# Designing a nanobody against a mycobacterial ferredoxin

Our target is ferredoxin from Mycobacteriaceae: MSRCRVTIDIARCAGIGMCEGLAPDLFEVDDDDGRAHLHGDLVDASRLAELDAVVAACPTRSVTVELLG

Our starting nanobody, numbered sequentially: QVQLQESGGGVVGPGGSLRLACAFSGRTESIELQAWFRQTPGEERDFVAAINLSIGRISYGDFVEGRFTITRDNAKNTVNLQMNFLKPEDTADYYCAANLRLGEYIFEWYWGQGTQVTVSS

Predicted structure:
Amino acid sequence: MSRCRVTIDIARCAGIGMCEGLAPDLFEVDDDDGRAHLHGDLVDASRLAELDAVVAACPTRSVTVELLG
Amino acid sequence: QVQLQESGGGVVGPGGSLRLACAFSGRTESIELQAWFRQTPGEERDFVAAINLSIGRISYGDFVEGRFTITRDNAKNTVNLQMNFLKPEDTADYYCAANLRLGEYIFEWYWGQGTQVTVSS
């Protein structure tokens, strides 16, 4: 069963929230620190296309996705 | 498709102010993000400010430190960047940008040509 690990570089993240807009069940911008946070960092690989869109749409390039073997 | 045109750049002394504007035309209904970036020669573009239309959030880069304000004027189809208390390190080409949703997982960036801001010491 293939999984993806999603990582947010908090230092780069400006809380713009393209990730939350695309995948609100996975990403949420926290008003307290102004950064995006994950609801869980392991995601089924069937969602890879959605995650790739999040990576590409992030204005600060703060999101990375790793396919786990 | 959208077209973006920046204006308002110029030369100003330290502590001065400038107001940048970006006019949007074309398929503006597909826009999910309107943003400003800046770039100095030999460096990557740096995030300045954005309005996320999808979730209704306004964000700024950490270096802004409350000195800049991004606003949107729906009637004029423009986005403005009010820049106050300018410092020499704010000297850069400032780019207006938009991200458009063209499909379920298809997003494209569109960029203006840039407007130069120079803060002379």

The structures and effects on binding we discuss are a prediction model's presumably reasonable guesses, and none has been measured.

## The CDRs around the target's Ile16 and Met18

We begin by changing the binder's leucine 33 to proline, serine 59 to alanine and asparagine 99 to histidine. This candidate is far inferior by the score, and the model cannot place it reliably. In the parent sequence, Leu33 and Asn99 rest against the target's Met18, while Ser59 hydrogen-bonds to the backbone of its Gly15. Alanine lacks serine's hydroxyl and proline constrains the backbone, but we cannot separate these effects.

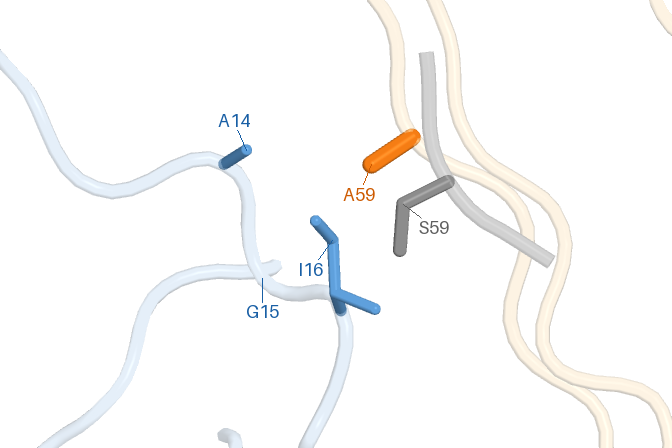
Serine 59 to alanine beside target Ala14, Gly15 and Ile16, with the old side chain gray, the new one orange and the target's residues blue. Dashes in these pictures mark polar contacts in a single prediction; some don't hold up in repeat predictions, and the text doesn't count them.

Next come isoleucine 55 to leucine, arginine 57 to serine and asparagine 99 to aspartate. Predicted binding is much weaker. Leu55 still meets the target's Gly17, but Asp99 only grazes its Met18. Serine loses both arginine's packing against target Val29 and its salt bridge to Asp31, so reach and charge may matter here.

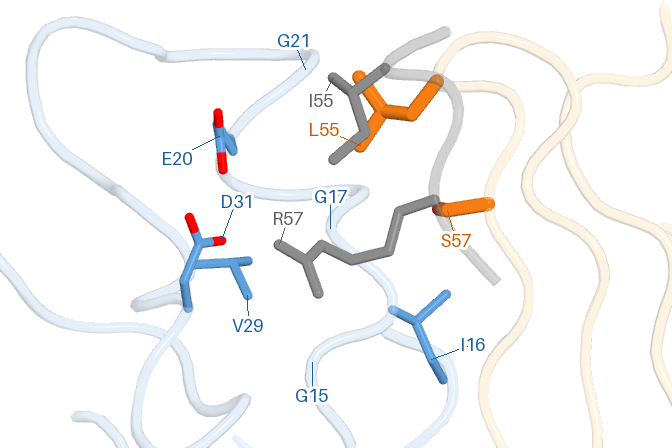
Isoleucine 55 to leucine and arginine 57 to serine, near target Gly17, Val29 and Asp31.

Now we pair leucine 33 to isoleucine with tyrosine 105 to tryptophan. The pair is predicted to be strongly deleterious. Originally, Leu33 touches the target's Ile16, Met18 and Pro59, and Tyr105 lies on its Ala49 and Glu50. Both substitutions look conservative, yet no dependable complex emerges, so the contacts offer no explanation.

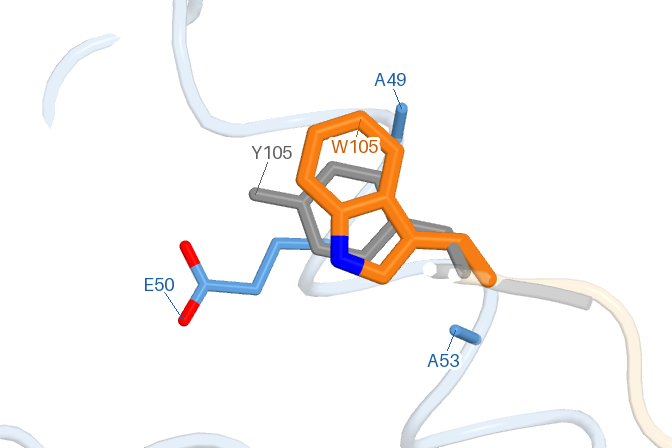
Tyrosine 105 to tryptophan beside target Ala49, Glu50 and Ala53.

Consider leucine 33 to phenylalanine, asparagine 52 to isoleucine, serine 54 to glycine and isoleucine 55 to phenylalanine. By the score this is far inferior, again with an uncertain placement. Isoleucine cannot make Asn52's hydrogen bonds to the backbone of target Ile16 and Gly17, and two new rings might crowd this surface.

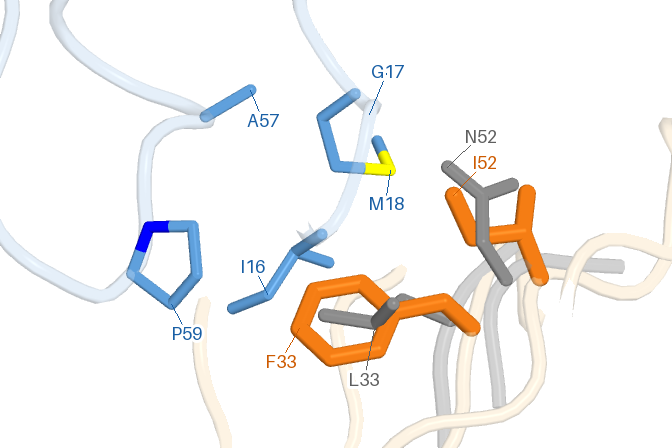
Leucine 33 to phenylalanine and asparagine 52 to isoleucine, near target Ile16, Gly17, Met18 and Pro59.

## CDR3 and the target's helices

Take asparagine 99 to leucine with tyrosine 105 to tryptophan. Predicted binding is stronger, and this becomes our parent sequence. Position 99 trades the target's Met18 for its Ala57. Trp105 keeps target Ala49 and Glu50 and adds Leu22 and Ala53. Nonpolar side chains plausibly suit these alanine-rich helices, enough to offset losing Arg57's salt bridge and Asn52's bond to target Gly17. Notice that the same tryptophan fared badly with a different partner substitution.

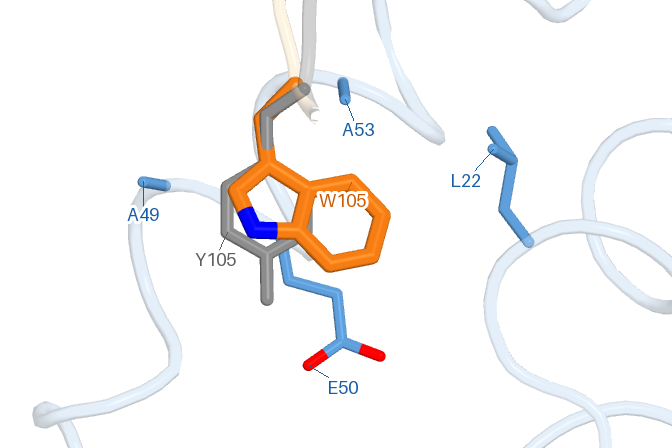
Tyrosine 105 to tryptophan among target Leu22, Ala49, Glu50 and Ala53.

## CDR1 and CDR2 along the target's loop

From this parent, we change leucine 33 to phenylalanine and serine 59 to glutamate. The candidate is far inferior by the score and has no trustworthy binding position. Leu33 had been against target Met18 and Pro59, and Ser59 was now bonding to the backbone of target Ala14 and Ile16. A long, charged glutamate may fit poorly so close to that loop, though the phenylalanine could equally be responsible.

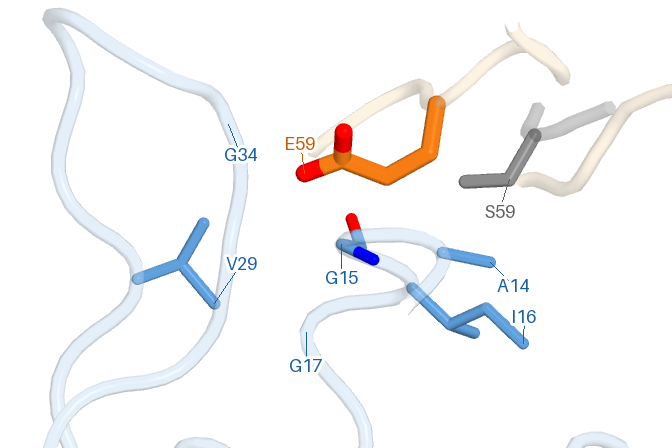
Serine 59 to glutamate beside target Ala14, Gly15 and Ile16.

What about glutamate 32 to serine, leucine 33 to isoleucine and asparagine 52 to leucine? Together they are predicted to be beneficial, and we carry all three forward. Ser32 settles against the target's Met18, which glutamate only brushed, and Ile33 keeps Met18 while leaving Pro59. Leu52 packs on target Ile16 without asparagine's hydrogen bond, but Arg57 now bonds to that backbone. Leu99 also reaches Met18, so closer packing around this methionine may explain the gain.

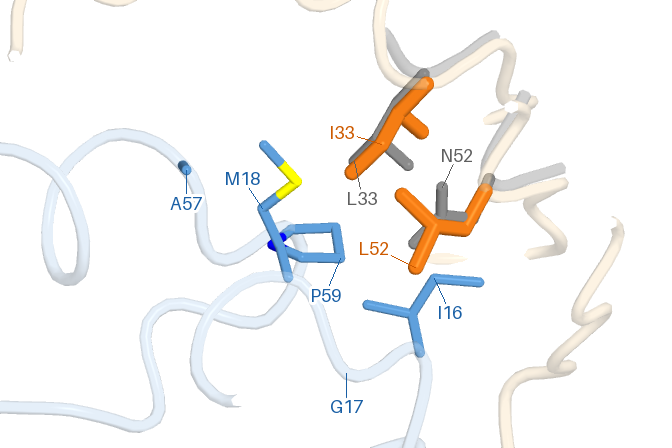
Leucine 33 to isoleucine and asparagine 52 to leucine, near target Ile16, Met18 and Pro59.

## The target's loop and helices together

Here we make serine 30 to aspartate, serine 32 to glutamate, leucine 52 to arginine and tryptophan 105 to tyrosine. The set is predicted to be neutral, so the parent sequence stays. Arg52 hydrogen-bonds to the backbone of target Ile16 and Gly17 and packs on Met18. Meanwhile, Glu32 largely leaves that methionine, Tyr105 loses target Leu22, and position 30 remains out of contact. Gains and losses may simply cancel.

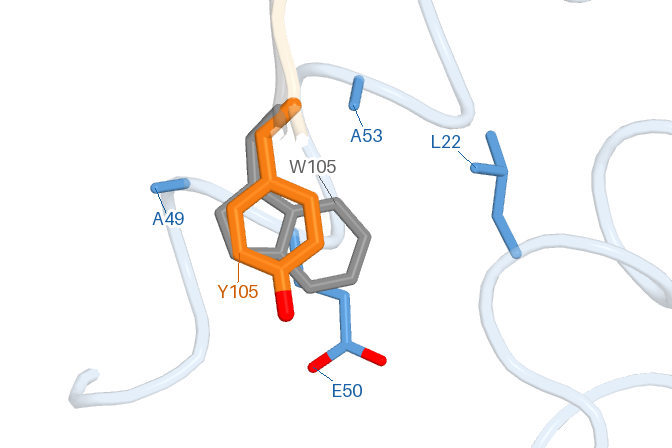
Tryptophan 105 to tyrosine with target Leu22, Ala49, Glu50 and Ala53.

We turn to glutamine 34 to proline, glutamate 104 to arginine and tryptophan 105 to tyrosine. Predicted binding is weaker. Tyr105 again loses the target's Leu22, but it did so in the neutral candidate too. Positions 34 and 104 have no lasting target contact before or after, so any effect of theirs is presumably indirect, through shape or charge.

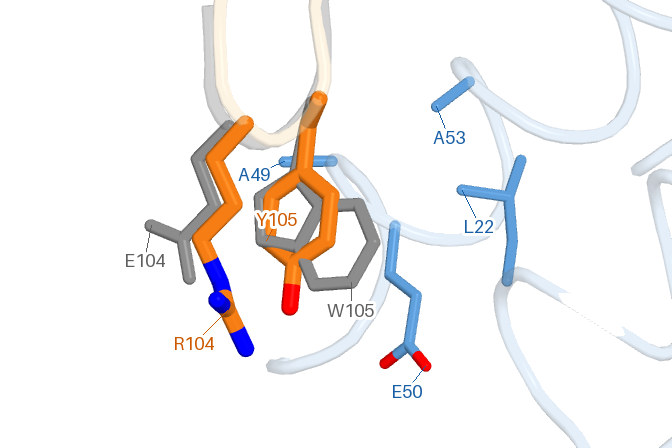
Tryptophan 105 to tyrosine and glutamate 104 to arginine, with target Leu22, Ala49, Glu50 and Ala53.

Now try leucine 52 to phenylalanine and arginine 57 to lysine. The pair is predicted to be highly deleterious, and the model settles on no clear complex. In the parent, both residues pack on target Ile16, and Arg57 also touches target Val29 and forms a salt bridge with Glu20. Lysine keeps the charge but lacks arginine's broad, flat tip, while a rigid ring at 52 may fit less easily than flexible leucine or arginine.

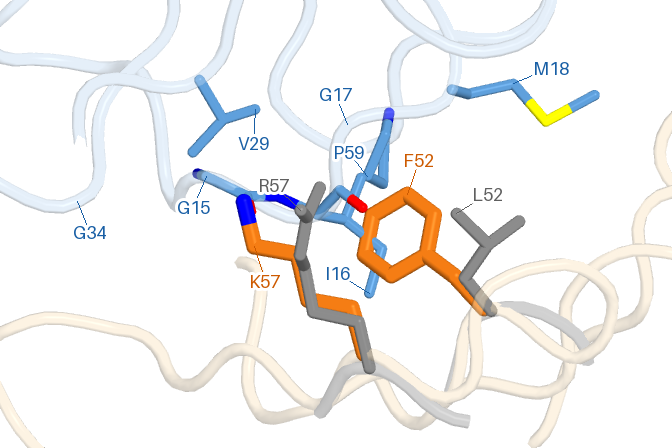
Arginine 57 to lysine and leucine 52 to phenylalanine, laid onto the parent's pose near target Ile16, Met18 and Val29.

Our next candidate carries isoleucine 58 to valine, arginine 101 to glycine and phenylalanine 107 to glycine. It is far inferior by the score. Positions 58 and 101 hardly touch the target either way. Phe107, however, had packed against target Met18, Leu22 and Ala53, whereas glycine merely skims Ala56. Trp105 also slips off target Ala49 and Glu50. Emptying this hydrophobic patch is the likeliest cause.

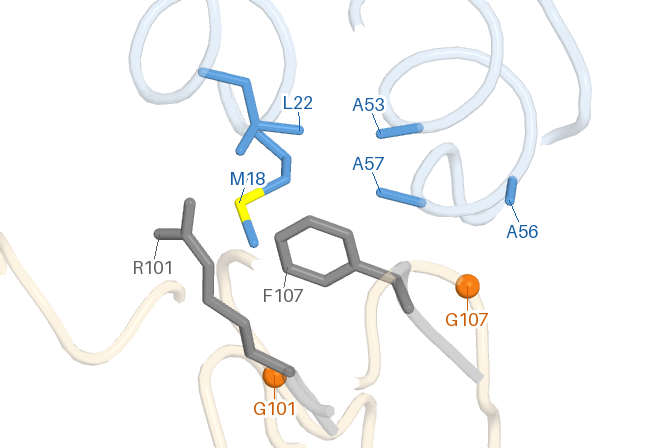
Phenylalanine 107 to glycine and arginine 101 to glycine, near target Met18, Leu22, Ala53 and Ala56.

Suppose we change leucine 52 to isoleucine, serine 59 to valine and leucine 99 to isoleucine. Predicted binding is far weaker, with no convincing docked position. The old residues covered the target's Ala14, Ile16, Met18 and Ala57. All three replacements branch right next to the backbone, where there may be little room.

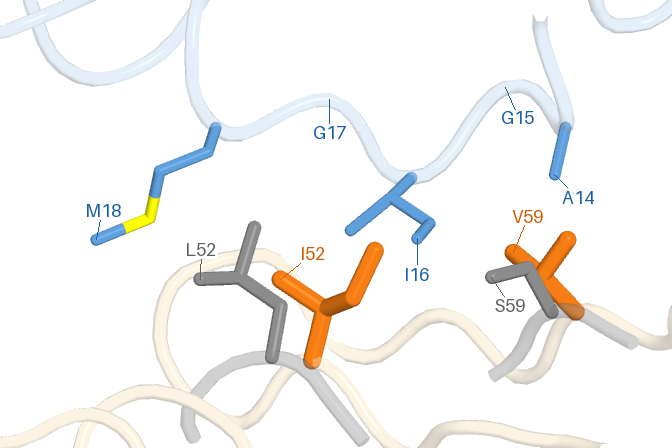
Serine 59 to valine and leucine 52 to isoleucine, beside target Ala14, Ile16 and Met18.

Then we have glutamate 29 to valine, leucine 52 to proline, serine 59 to glycine and glutamate 104 to leucine. This candidate is superior by the score and becomes the parent sequence. Pro52 and Gly59 scarcely touch the loop their predecessors packed against. Instead, framework Phe47 gains target Ile16, and Ile55 gains target Met18 and Gly21. Smaller side chains may let these neighbors settle in. Positions 29 and 104 make no steady contact, though shedding two negative charges could help against an acidic target.

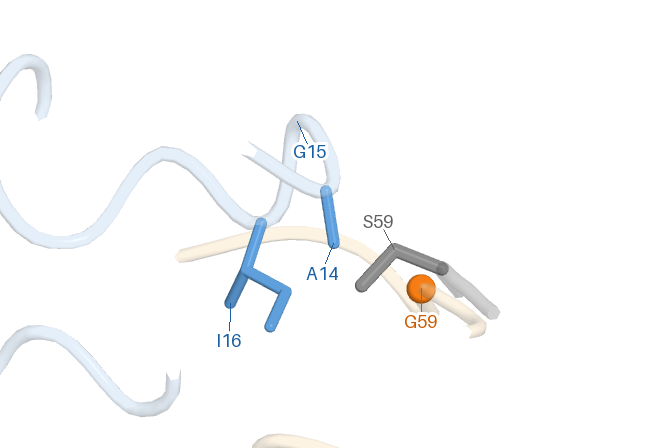
Serine 59 to glycine beside target Ala14, Gly15 and Ile16.

## The aromatic residues of CDR3 and their partners

We now reverse two earlier substitutions, with isoleucine 33 to leucine and tryptophan 105 to tyrosine. The predicted effect is neutral, and we keep the parent. Leu33 adds target Pro59 to its Met18 contact, while Phe107 loses that methionine. Tyrosine covers the same target Ala49, Glu50 and Ala53 as tryptophan, which in this parent no longer reaches Leu22. Either ring seems adequate here.

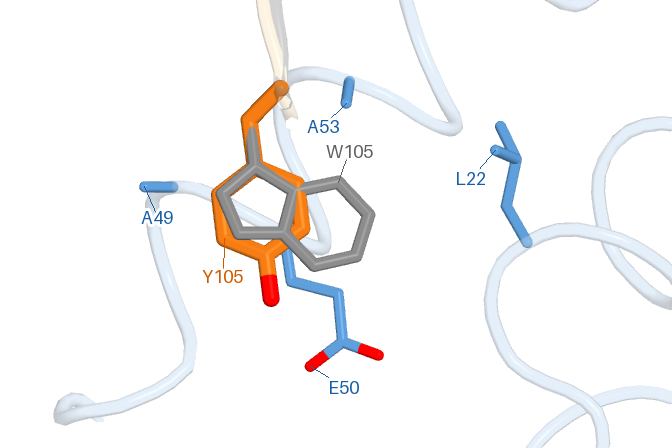
Tryptophan 105 to tyrosine against target Ala49, Glu50 and Ala53.

Another candidate combines valine 29 to glutamate, isoleucine 55 to leucine, glycine 59 to serine and tryptophan 105 to tyrosine. It is predicted to be deleterious. Yet Leu55 adds target Leu22, Ser59 packs on target Ala14 and Ile16 again, and Tyr105 keeps tryptophan's partners, while Glu29 stays out of contact. The contacts do not explain this result, and they remind us that touching more need not be better.

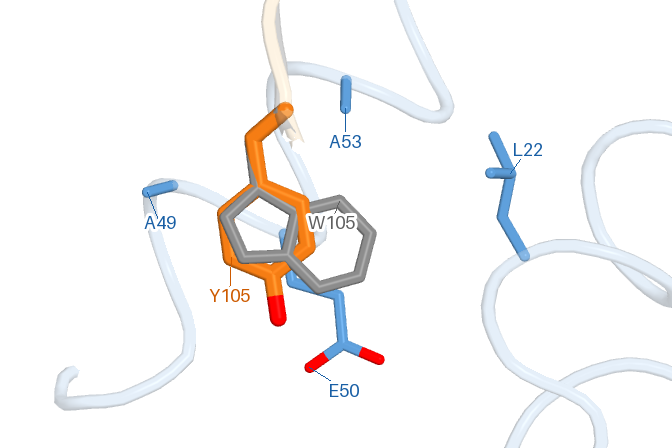
Tryptophan 105 to tyrosine, shown with target Leu22, Ala49, Glu50 and Ala53.

Let us try isoleucine 33 to valine, leucine 99 to valine and phenylalanine 107 to leucine. Predicted binding is much weaker. Val33 still meets the target's Met18, but Val99 loses its Ala57. Where Phe107 spanned target Met18, Leu22, Ala53 and Ala57, leucine keeps only Ala53. Hydrophobicity apparently needs enough size to go with it.

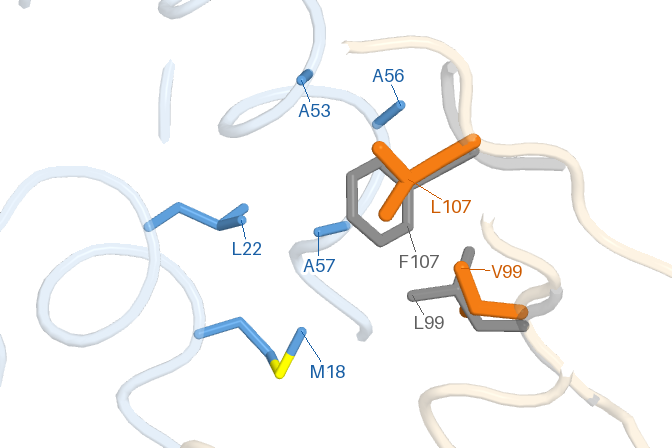
Phenylalanine 107 to leucine and leucine 99 to valine, near target Met18, Leu22, Ala53 and Ala57.

## What this ferredoxin wants from a binder

Our best design carries Val29, Ser32, Ile33, Pro52, Gly59, Leu99, Leu104 and Trp105. It is far superior to the start by the score, and its interface is predicted with confidence.

Its sequence is: QVQLQESGGGVVGPGGSLRLACAFSGRTVSISIQAWFRQTPGEERDFVAAIPLSIGRIGYGDFVEGRFTITRDNAKNTVNLQMNFLKPEDTADYYCAALLRLGLWIFEWYWGQGTQVTVSS

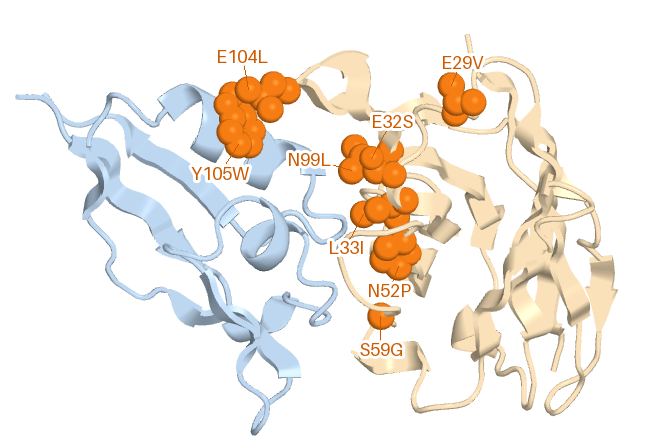
The whole final complex, with the target pale blue, the binder pale orange and the side chains that differ from the start as orange spheres.

On the target's helices, the predictions favor broad hydrophobic coverage from CDR3. That means phenylalanine at 107 across target Met18, Leu22, Ala53 and Ala57, leucine at 99 on Ala57, and tryptophan or tyrosine at 105 over Ala49, Glu50 and Ala53.

Along the target's loop, they favor isoleucine or leucine at 33 and isoleucine at 55 against Met18, with compact residues at 52 and 59. Arg57 pairs with target Glu20 and makes a backbone-to-backbone hydrogen bond with Ile16.

Several residues that were never varied complete the modelled interface. The binder's Phe37, Phe47 and Trp109 surround target Pro59, Ala50 meets target Ile16, and Asp62 forms a salt bridge with target Arg35. Trp109 also bonds to the backbone of target Ala56.

The predictions disfavor candidates that shrink Phe107, replace Arg57, put phenylalanine or proline at 33, or enlarge position 59 beyond serine. Because substitutions always came in groups, these preferences are inferences, best applied with the neighboring residues in mind.